The target was ferrous iron transport protein A from Anaerospora.

Target sequence: MDDVMPLTLLKRGDKAIVASLEPLTAAHFSKLSAFGILPDVLVCVVQSSPAVILQIDYTKVALDRRIAQGIMVVKLRK

Starting nanobody (VHH) sequence: EVQLVESGGGLVQAGGSLRLSCVASGITISDRTLAWYRQPPGNERDWVATIAGRSTFYADSVKGRFTVSRDNAKNTLYLQMNSLEPEDTATYYCWDYDYDIWGQGTLVTVSS

Predicted starting complex, target first:
């Protein structure tokens, strides 16, 4: 079984699959889904601080760190 | 006015158990997303567990040993910690997702 963790534990260059968005409020869920952040989507961390910047396919998305703490992911190894 | 206050930390031998409490005031914890984090001495704050509605999530290092739960009647979040190891030594913090607030922390020291 792969480890689930908040997105904010990832470092620059890490890749992960979104596992759950259940921790988010409804408003944050709606915002993230509009950016294509959904379960089973691959994300790559471009920046972890001061804001989280994710690469999703050809799009970069900037997130508040608090919101990113509500995105549960499985870190890809290798 | 919204506060989270942790308690239940202390000194315990390896293999022992502790239950941490996080009492909330100014908010009702039912159905909220809350989490436990910990900060080992000299290290950054690490994630331990999250409870979101009825779903729970655990860091791999604590899975099977720690259980997060809430008691809505007491407005309290719990972290039951079993089979404690020296590596579990840290200050434990309670966090509320929606308000983005932290408690002051409670120290857990696990001796070998």
């Amino acid at each position: 079984m792969d480890d689930v963790m908040p997105l904010t534990l990832l470092k620059r260059g890490d890749k992960a699959i979104v596992a759950s968005l259940e921790p988010l409020t409804a408003a944050h869920f709606s915002k993230l889904s509009a950016f294509g952040i959904l379960p089973d989507v691959l994300v790559c961390v471009v920046q972890s601080s001061p804001a989280v910047i994710l690469q999703i396919d050809y799009t970069k998305v900037a997130l508040d760190r608090r919101i990113a703490q509500g995105i549960m992911v499985v870190k890809l190894r290798k | 006015e919204v506060q989270l206050v942790e308690s239940g930390g202390g000194l315990v031998q390896a293999g022992g158990s502790l239950r941490l409490s996080c009492v909330a005031s100014g908010i009702t914890i039912s159905d909220r997303t809350l989490a436990w984090y910990r900060q080992p001495p000299g290290n950054e704050r690490d994630w331990v567990a999250t409870i979101a509605g009825r779903s729970t999530f655990y860091a791999d290092s604590v899975k099977g040993r720690f259980t997060v739960s809430r008691d809505n009647a007491k407005n309290t979040l719990y972290l039951q910690m079993n089979s404690l190891e020296p590596e579990d030594t840290a200050t434990y913090y309670c966090w509320d997702y929606d308000y983005d607030i932290w408690g002051q922390g409670t120290l857990v020291t696990v001796s070998s």

The site comprised the target's N-terminal segment, the stretch from S20 through the P23 loop to H28, the helix bearing R66, and strand residue M72. Numbering is sequential along each chain rather than by an antibody scheme, and all substitutions were in the binder. Structures and outcomes alike were computed, not measured, with each predicted complex scored at its interface.

Trial 1, F57L+Y99F, gave a predicted loss. F57 in CDR2 had rested on target S20 and M72, whereas Y99 in CDR3 only grazed target R66. The variant could not be placed reliably, so losing the ring at 57 was only a plausible cause.

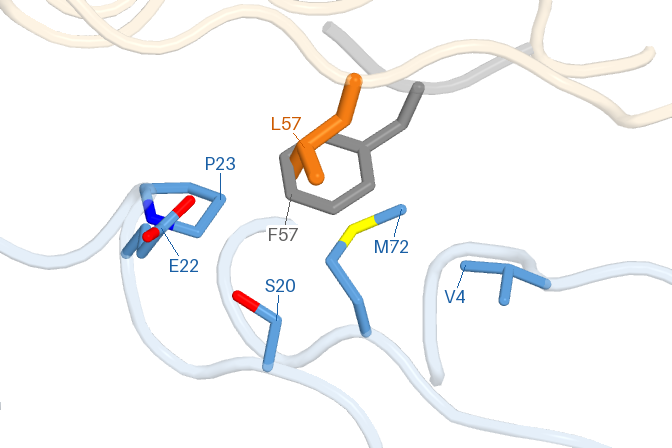
F57L near target S20 and M72, with the old side chain gray, the new one orange and target residues blue. The close-ups each come from a single predicted structure, whose polar contacts are dashed; some don't hold up in repeat predictions, and the text doesn't count them.

Trial 2, F57Y+Y97L, left the score essentially unchanged and was not kept. The added hydroxyl let Y57 hydrogen-bond to target S20 and E22. In CDR3, Y97 had contacted target L24, T25, H28, R66, I67 and G70, but leucine reached only L24. The two effects may have cancelled.

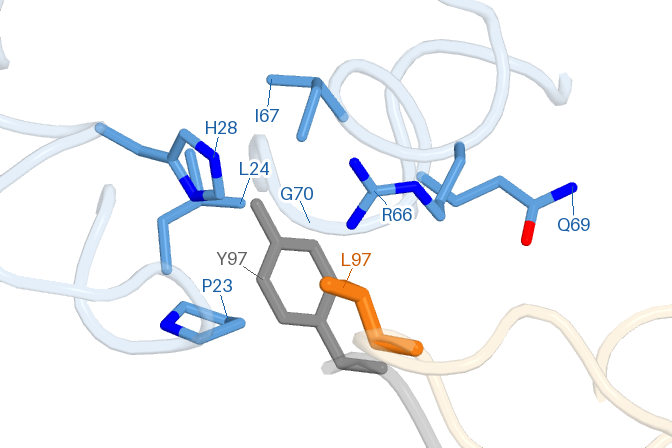
Y97L among target L24, H28, R66 and I67.

Trial 3, Y58F+Y97E, was far inferior by the score. Y58 had merely brushed target V4, while Y97 had occupied a partly nonpolar patch where burying a carboxylate would probably be costly. No dependable pose emerged to confirm this.

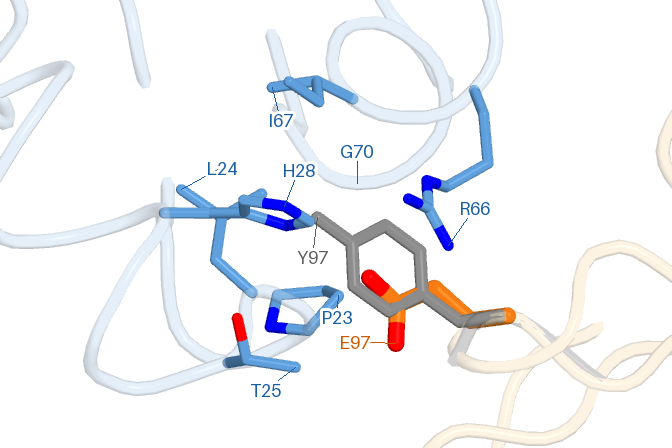
Y97E laid onto the earlier pose, near target L24, H28 and I67.

Trial 4, T33S+Y97V+D100P, produced a large predicted loss and an uncertain pose. T33 in CDR1 had contacted target P23, and D100 target R66. Valine may have been too short to replace Y97, or proline may have distorted CDR3.

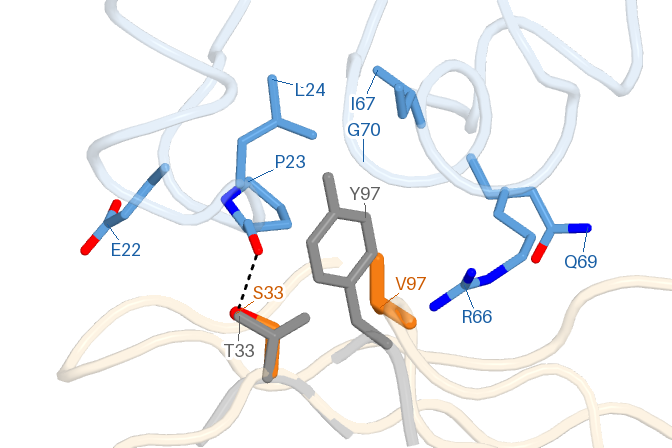
Y97V and T33S with target P23, L24 and R66.

Trial 5, F57Y+D98E, brought a predicted gain and became the working design. Y57 lay against target V4 and M72 and again hydrogen-bonded to S20 and E22, suiting a nonpolar patch with a polar rim. The longer E98 reached target T25 while keeping its backbone hydrogen bond to R66. In the binder's framework, Y37 gained a hydrogen bond to target Q69, and K63 a salt bridge to target D3. Neither substitution was tested alone.

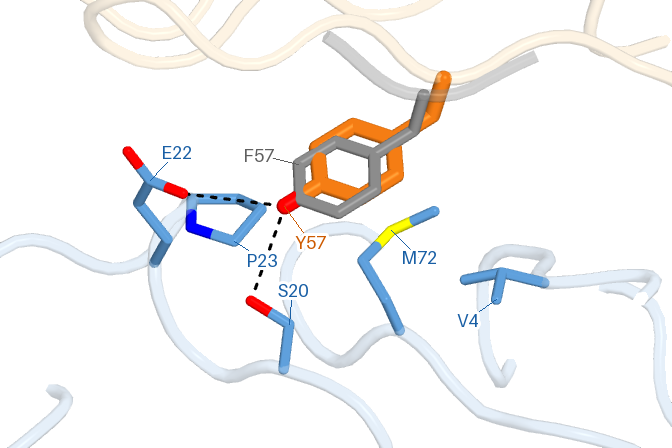
F57Y beside target V4, S20, E22 and M72.

In trial 6, A52N+Y57M was far inferior to the working design by the score. Methionine lacked the hydroxyl that had engaged target S20 and E22, and asparagine may have crowded target E22 and P23, against which A52 had fitted. The complex was too uncertain to distinguish these explanations.

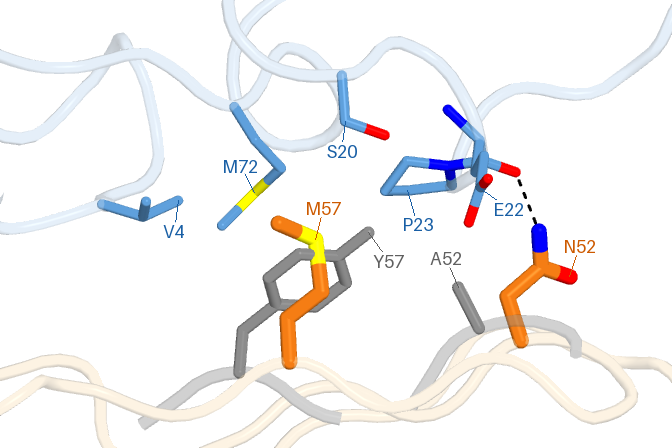
Y57M and A52N near target S20, E22, P23 and M72.

Trial 7, R54N+Y57F+Y97I, led to a large predicted loss, without a reliable pose. R54 had scarcely met target E22. Likelier causes were removal of the Y57 hydroxyl and a poor fit of branched isoleucine beside target L24 and I67.

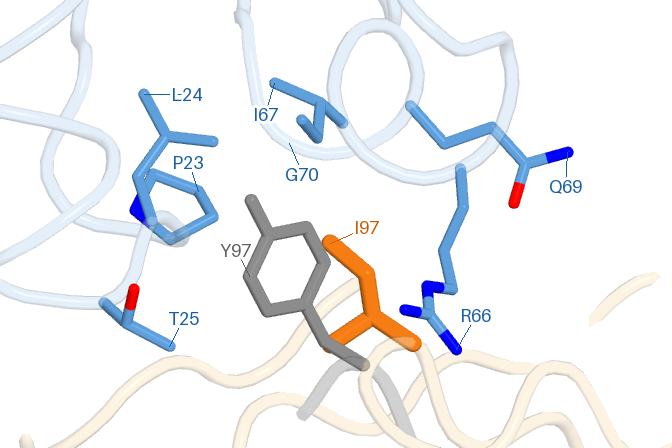
Y97I with target L24, R66 and I67.

Trial 8, G53H+R54S+Y97M, was superior by the score, and all three substitutions were carried forward. Unlike arginine, the small S54 formed backbone and side-chain hydrogen bonds with target E22, while H53 remained peripheral. M97 kept contact with target L24, R66 and I67, including the backbone bond to R66, but gave up tyrosine's hydrogen bond to H28. Binder Y37 also lost its bond to target Q69. The new E22 bonds may have outweighed these costs, with flexible methionine an adequate replacement for the ring.

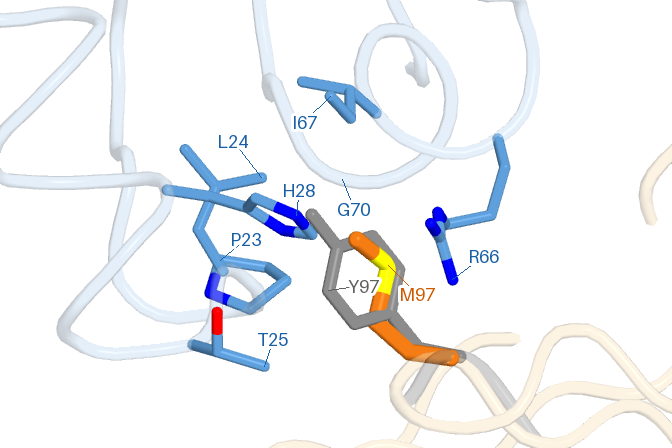
Y97M among target L24, H28, R66 and I67.

Trial 9, Y57I+E98T, incurred a large predicted loss. I57 still covered target V4 and M72 but could not hydrogen-bond to S20, and the shorter T98 no longer reached target T25. Nonpolar contact alone thus seemed a poor substitute for tyrosine, although either substitution could have contributed.

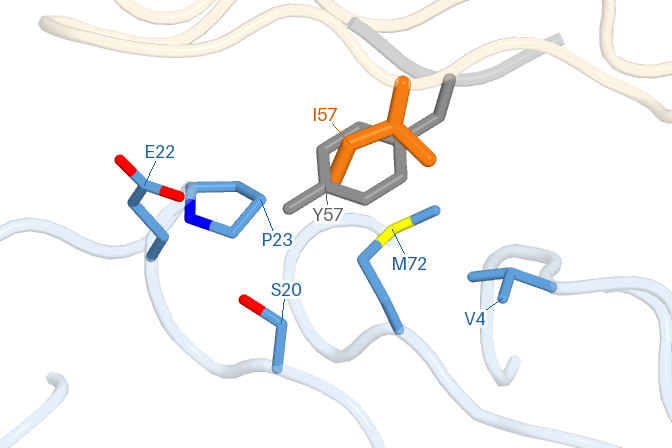
Y57I beside target V4, S20 and M72.

In trial 10, A52R+E98R proved far inferior by the score and yielded no credible pose. Arginine was probably too bulky for alanine's place against target E22 and P23. At 98, it also put a positive charge near target R66, which may have repelled it.

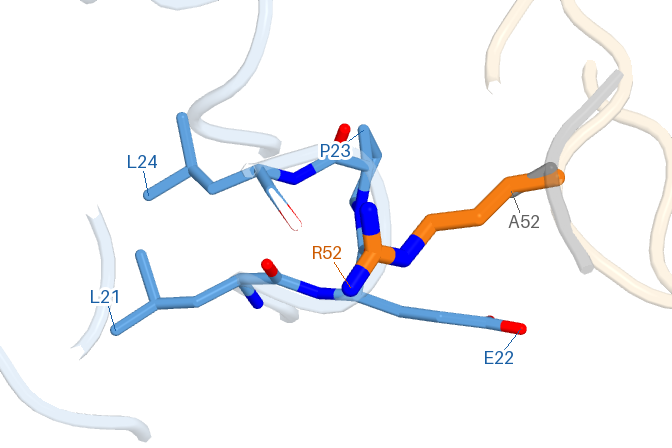
A52R laid onto the earlier pose, near target E22 and P23.

Trial 11, A52K+D100W, likewise gave a large predicted loss. Lysine again placed a long chain where alanine had sat, and tryptophan removed an acidic group beside target R66. Crowding and lost charge complementarity were both possible, but the binder's placement was unresolved.

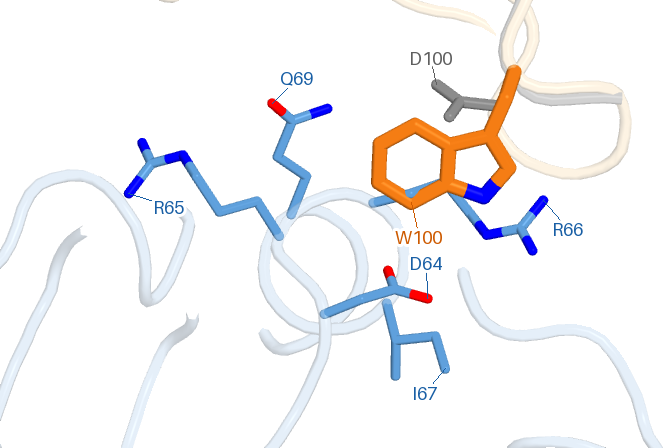
D100W laid onto the earlier pose, near target D64, R65 and R66.

Trial 12, Y58W+Y99T, yielded a predicted gain and became the working design. Like the tyrosines before them, W58 only skimmed target V4, and T99 target R66. Binder S55 acquired a backbone hydrogen bond to target E22, possibly through a small shift in CDR2, but the substituted residues' own contacts did not explain the result.

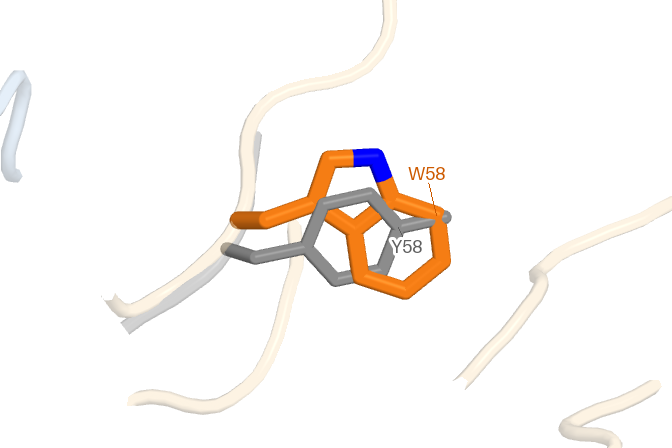
Y58W, with no target residue close enough to be drawn.

Trial 13, T50L+Y57V, was far inferior by the score. T50 had made no consistent contact, whereas Y57 had spanned target V4, S20, E22 and M72. Valine offered neither that reach nor the hydroxyl, and leucine added bulk at 50. Without a trustworthy pose, the role of each remained conjectural.

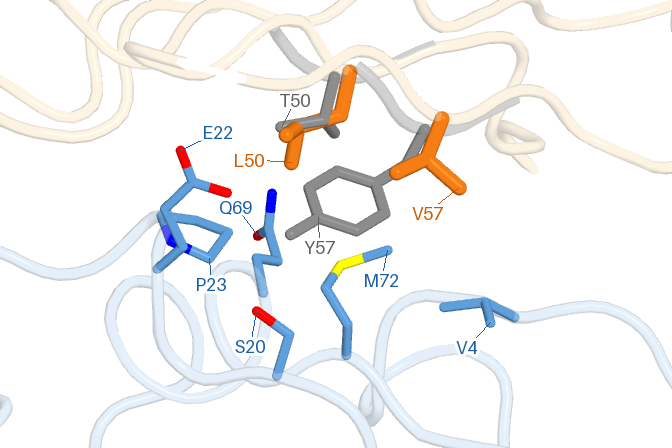
Y57V and T50L near target V4, S20, P23 and M72.

Trial 14, S54H+D100E, resulted in a large predicted loss. H54 leaned on target E22 and kept the backbone hydrogen bond, but lost the one made by serine's side chain. E100 formed a salt bridge with target R66 yet approached the like-charged D64, and binder M97 lost its backbone bond to target R66. These costs apparently exceeded the benefit of the bridge and of a new bond from binder H53 to the target L24 backbone.

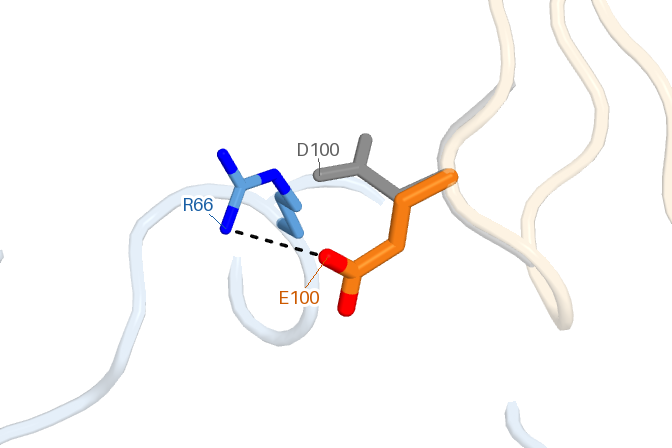
D100E beside target R66.

In trial 15, T33S+W95N was superior by the score and was retained. S33 preserved threonine's contact with target P23 and the hydrogen bond to its backbone. W95 had lain against target R66 and Q69, whereas N95 hardly reached Q69. Binder T50 now met target P23 and M72, and binder M97 shifted from target R66 to P23, while binder Y57 lost its bond to target E22. Removing the bulky ring may have let the interface resettle, though these mixed changes did not clearly explain the gain.

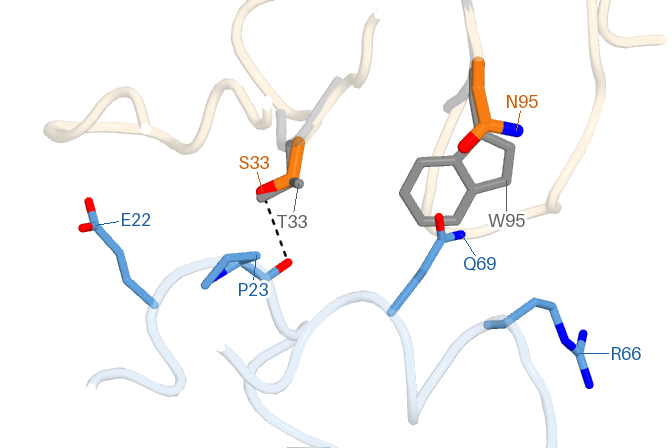
T33S and W95N with target P23, R66 and Q69.

Trial 16, S33V+Y57I, gave a large predicted loss. Both substitutions removed a hydroxyl: V33 still touched target P23 but no longer bonded to its backbone, and I57 met target P23 and M72 without bonding to S20. Binder S54 also lost its backbone bond to target E22. The thinner hydrogen-bond network was the likely cause.

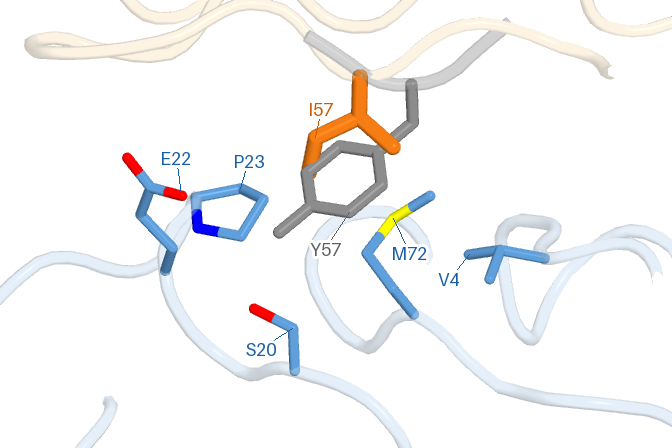
Y57I near target S20, P23 and M72.

The best design was that of trial 15, carrying T33S+G53H+R54S+F57Y+Y58W+W95N+Y97M+D98E+Y99T. It was far superior to the start by the score, and its interface was predicted with confidence.

Final sequence: EVQLVESGGGLVQAGGSLRLSCVASGITISDRSLAWYRQPPGNERDWVATIAHSSTYWADSVKGRFTVSRDNAKNTLYLQMNSLEPEDTATYYCNDMETDIWGQGTLVTVSS

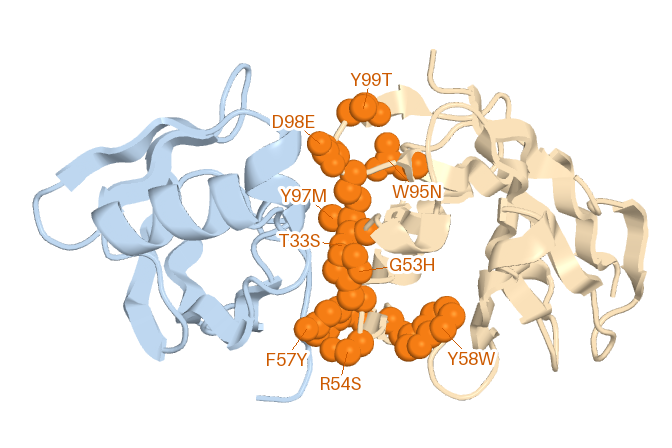
The final complex, with the target pale blue, the binder pale orange and side chains that differ from the start as orange spheres.

Overall, the predictions favored a binder that combined nonpolar cover with well-placed hydroxyls. Tyrosine at binder position 57 covered target V4 and M72 while bonding to S20, serines at 54 and 55 engaged target E22, and serine or threonine at 33 bonded to the target P23 backbone. Framework W47, never varied, covered target M5, P6, L9 and M72. In CDR3, the favored designs had methionine or tyrosine at 97, glutamate at 98 reaching target T25, and aspartate at 100 beside target R65 and R66, with no need for tryptophan at 95. Changes to avoid, each seen only in combination with others, were enlarging binder A52, putting an aliphatic residue at 57, removing the hydroxyl at 33 or 54, placing an acidic or β-branched residue at 97, and replacing binder D100.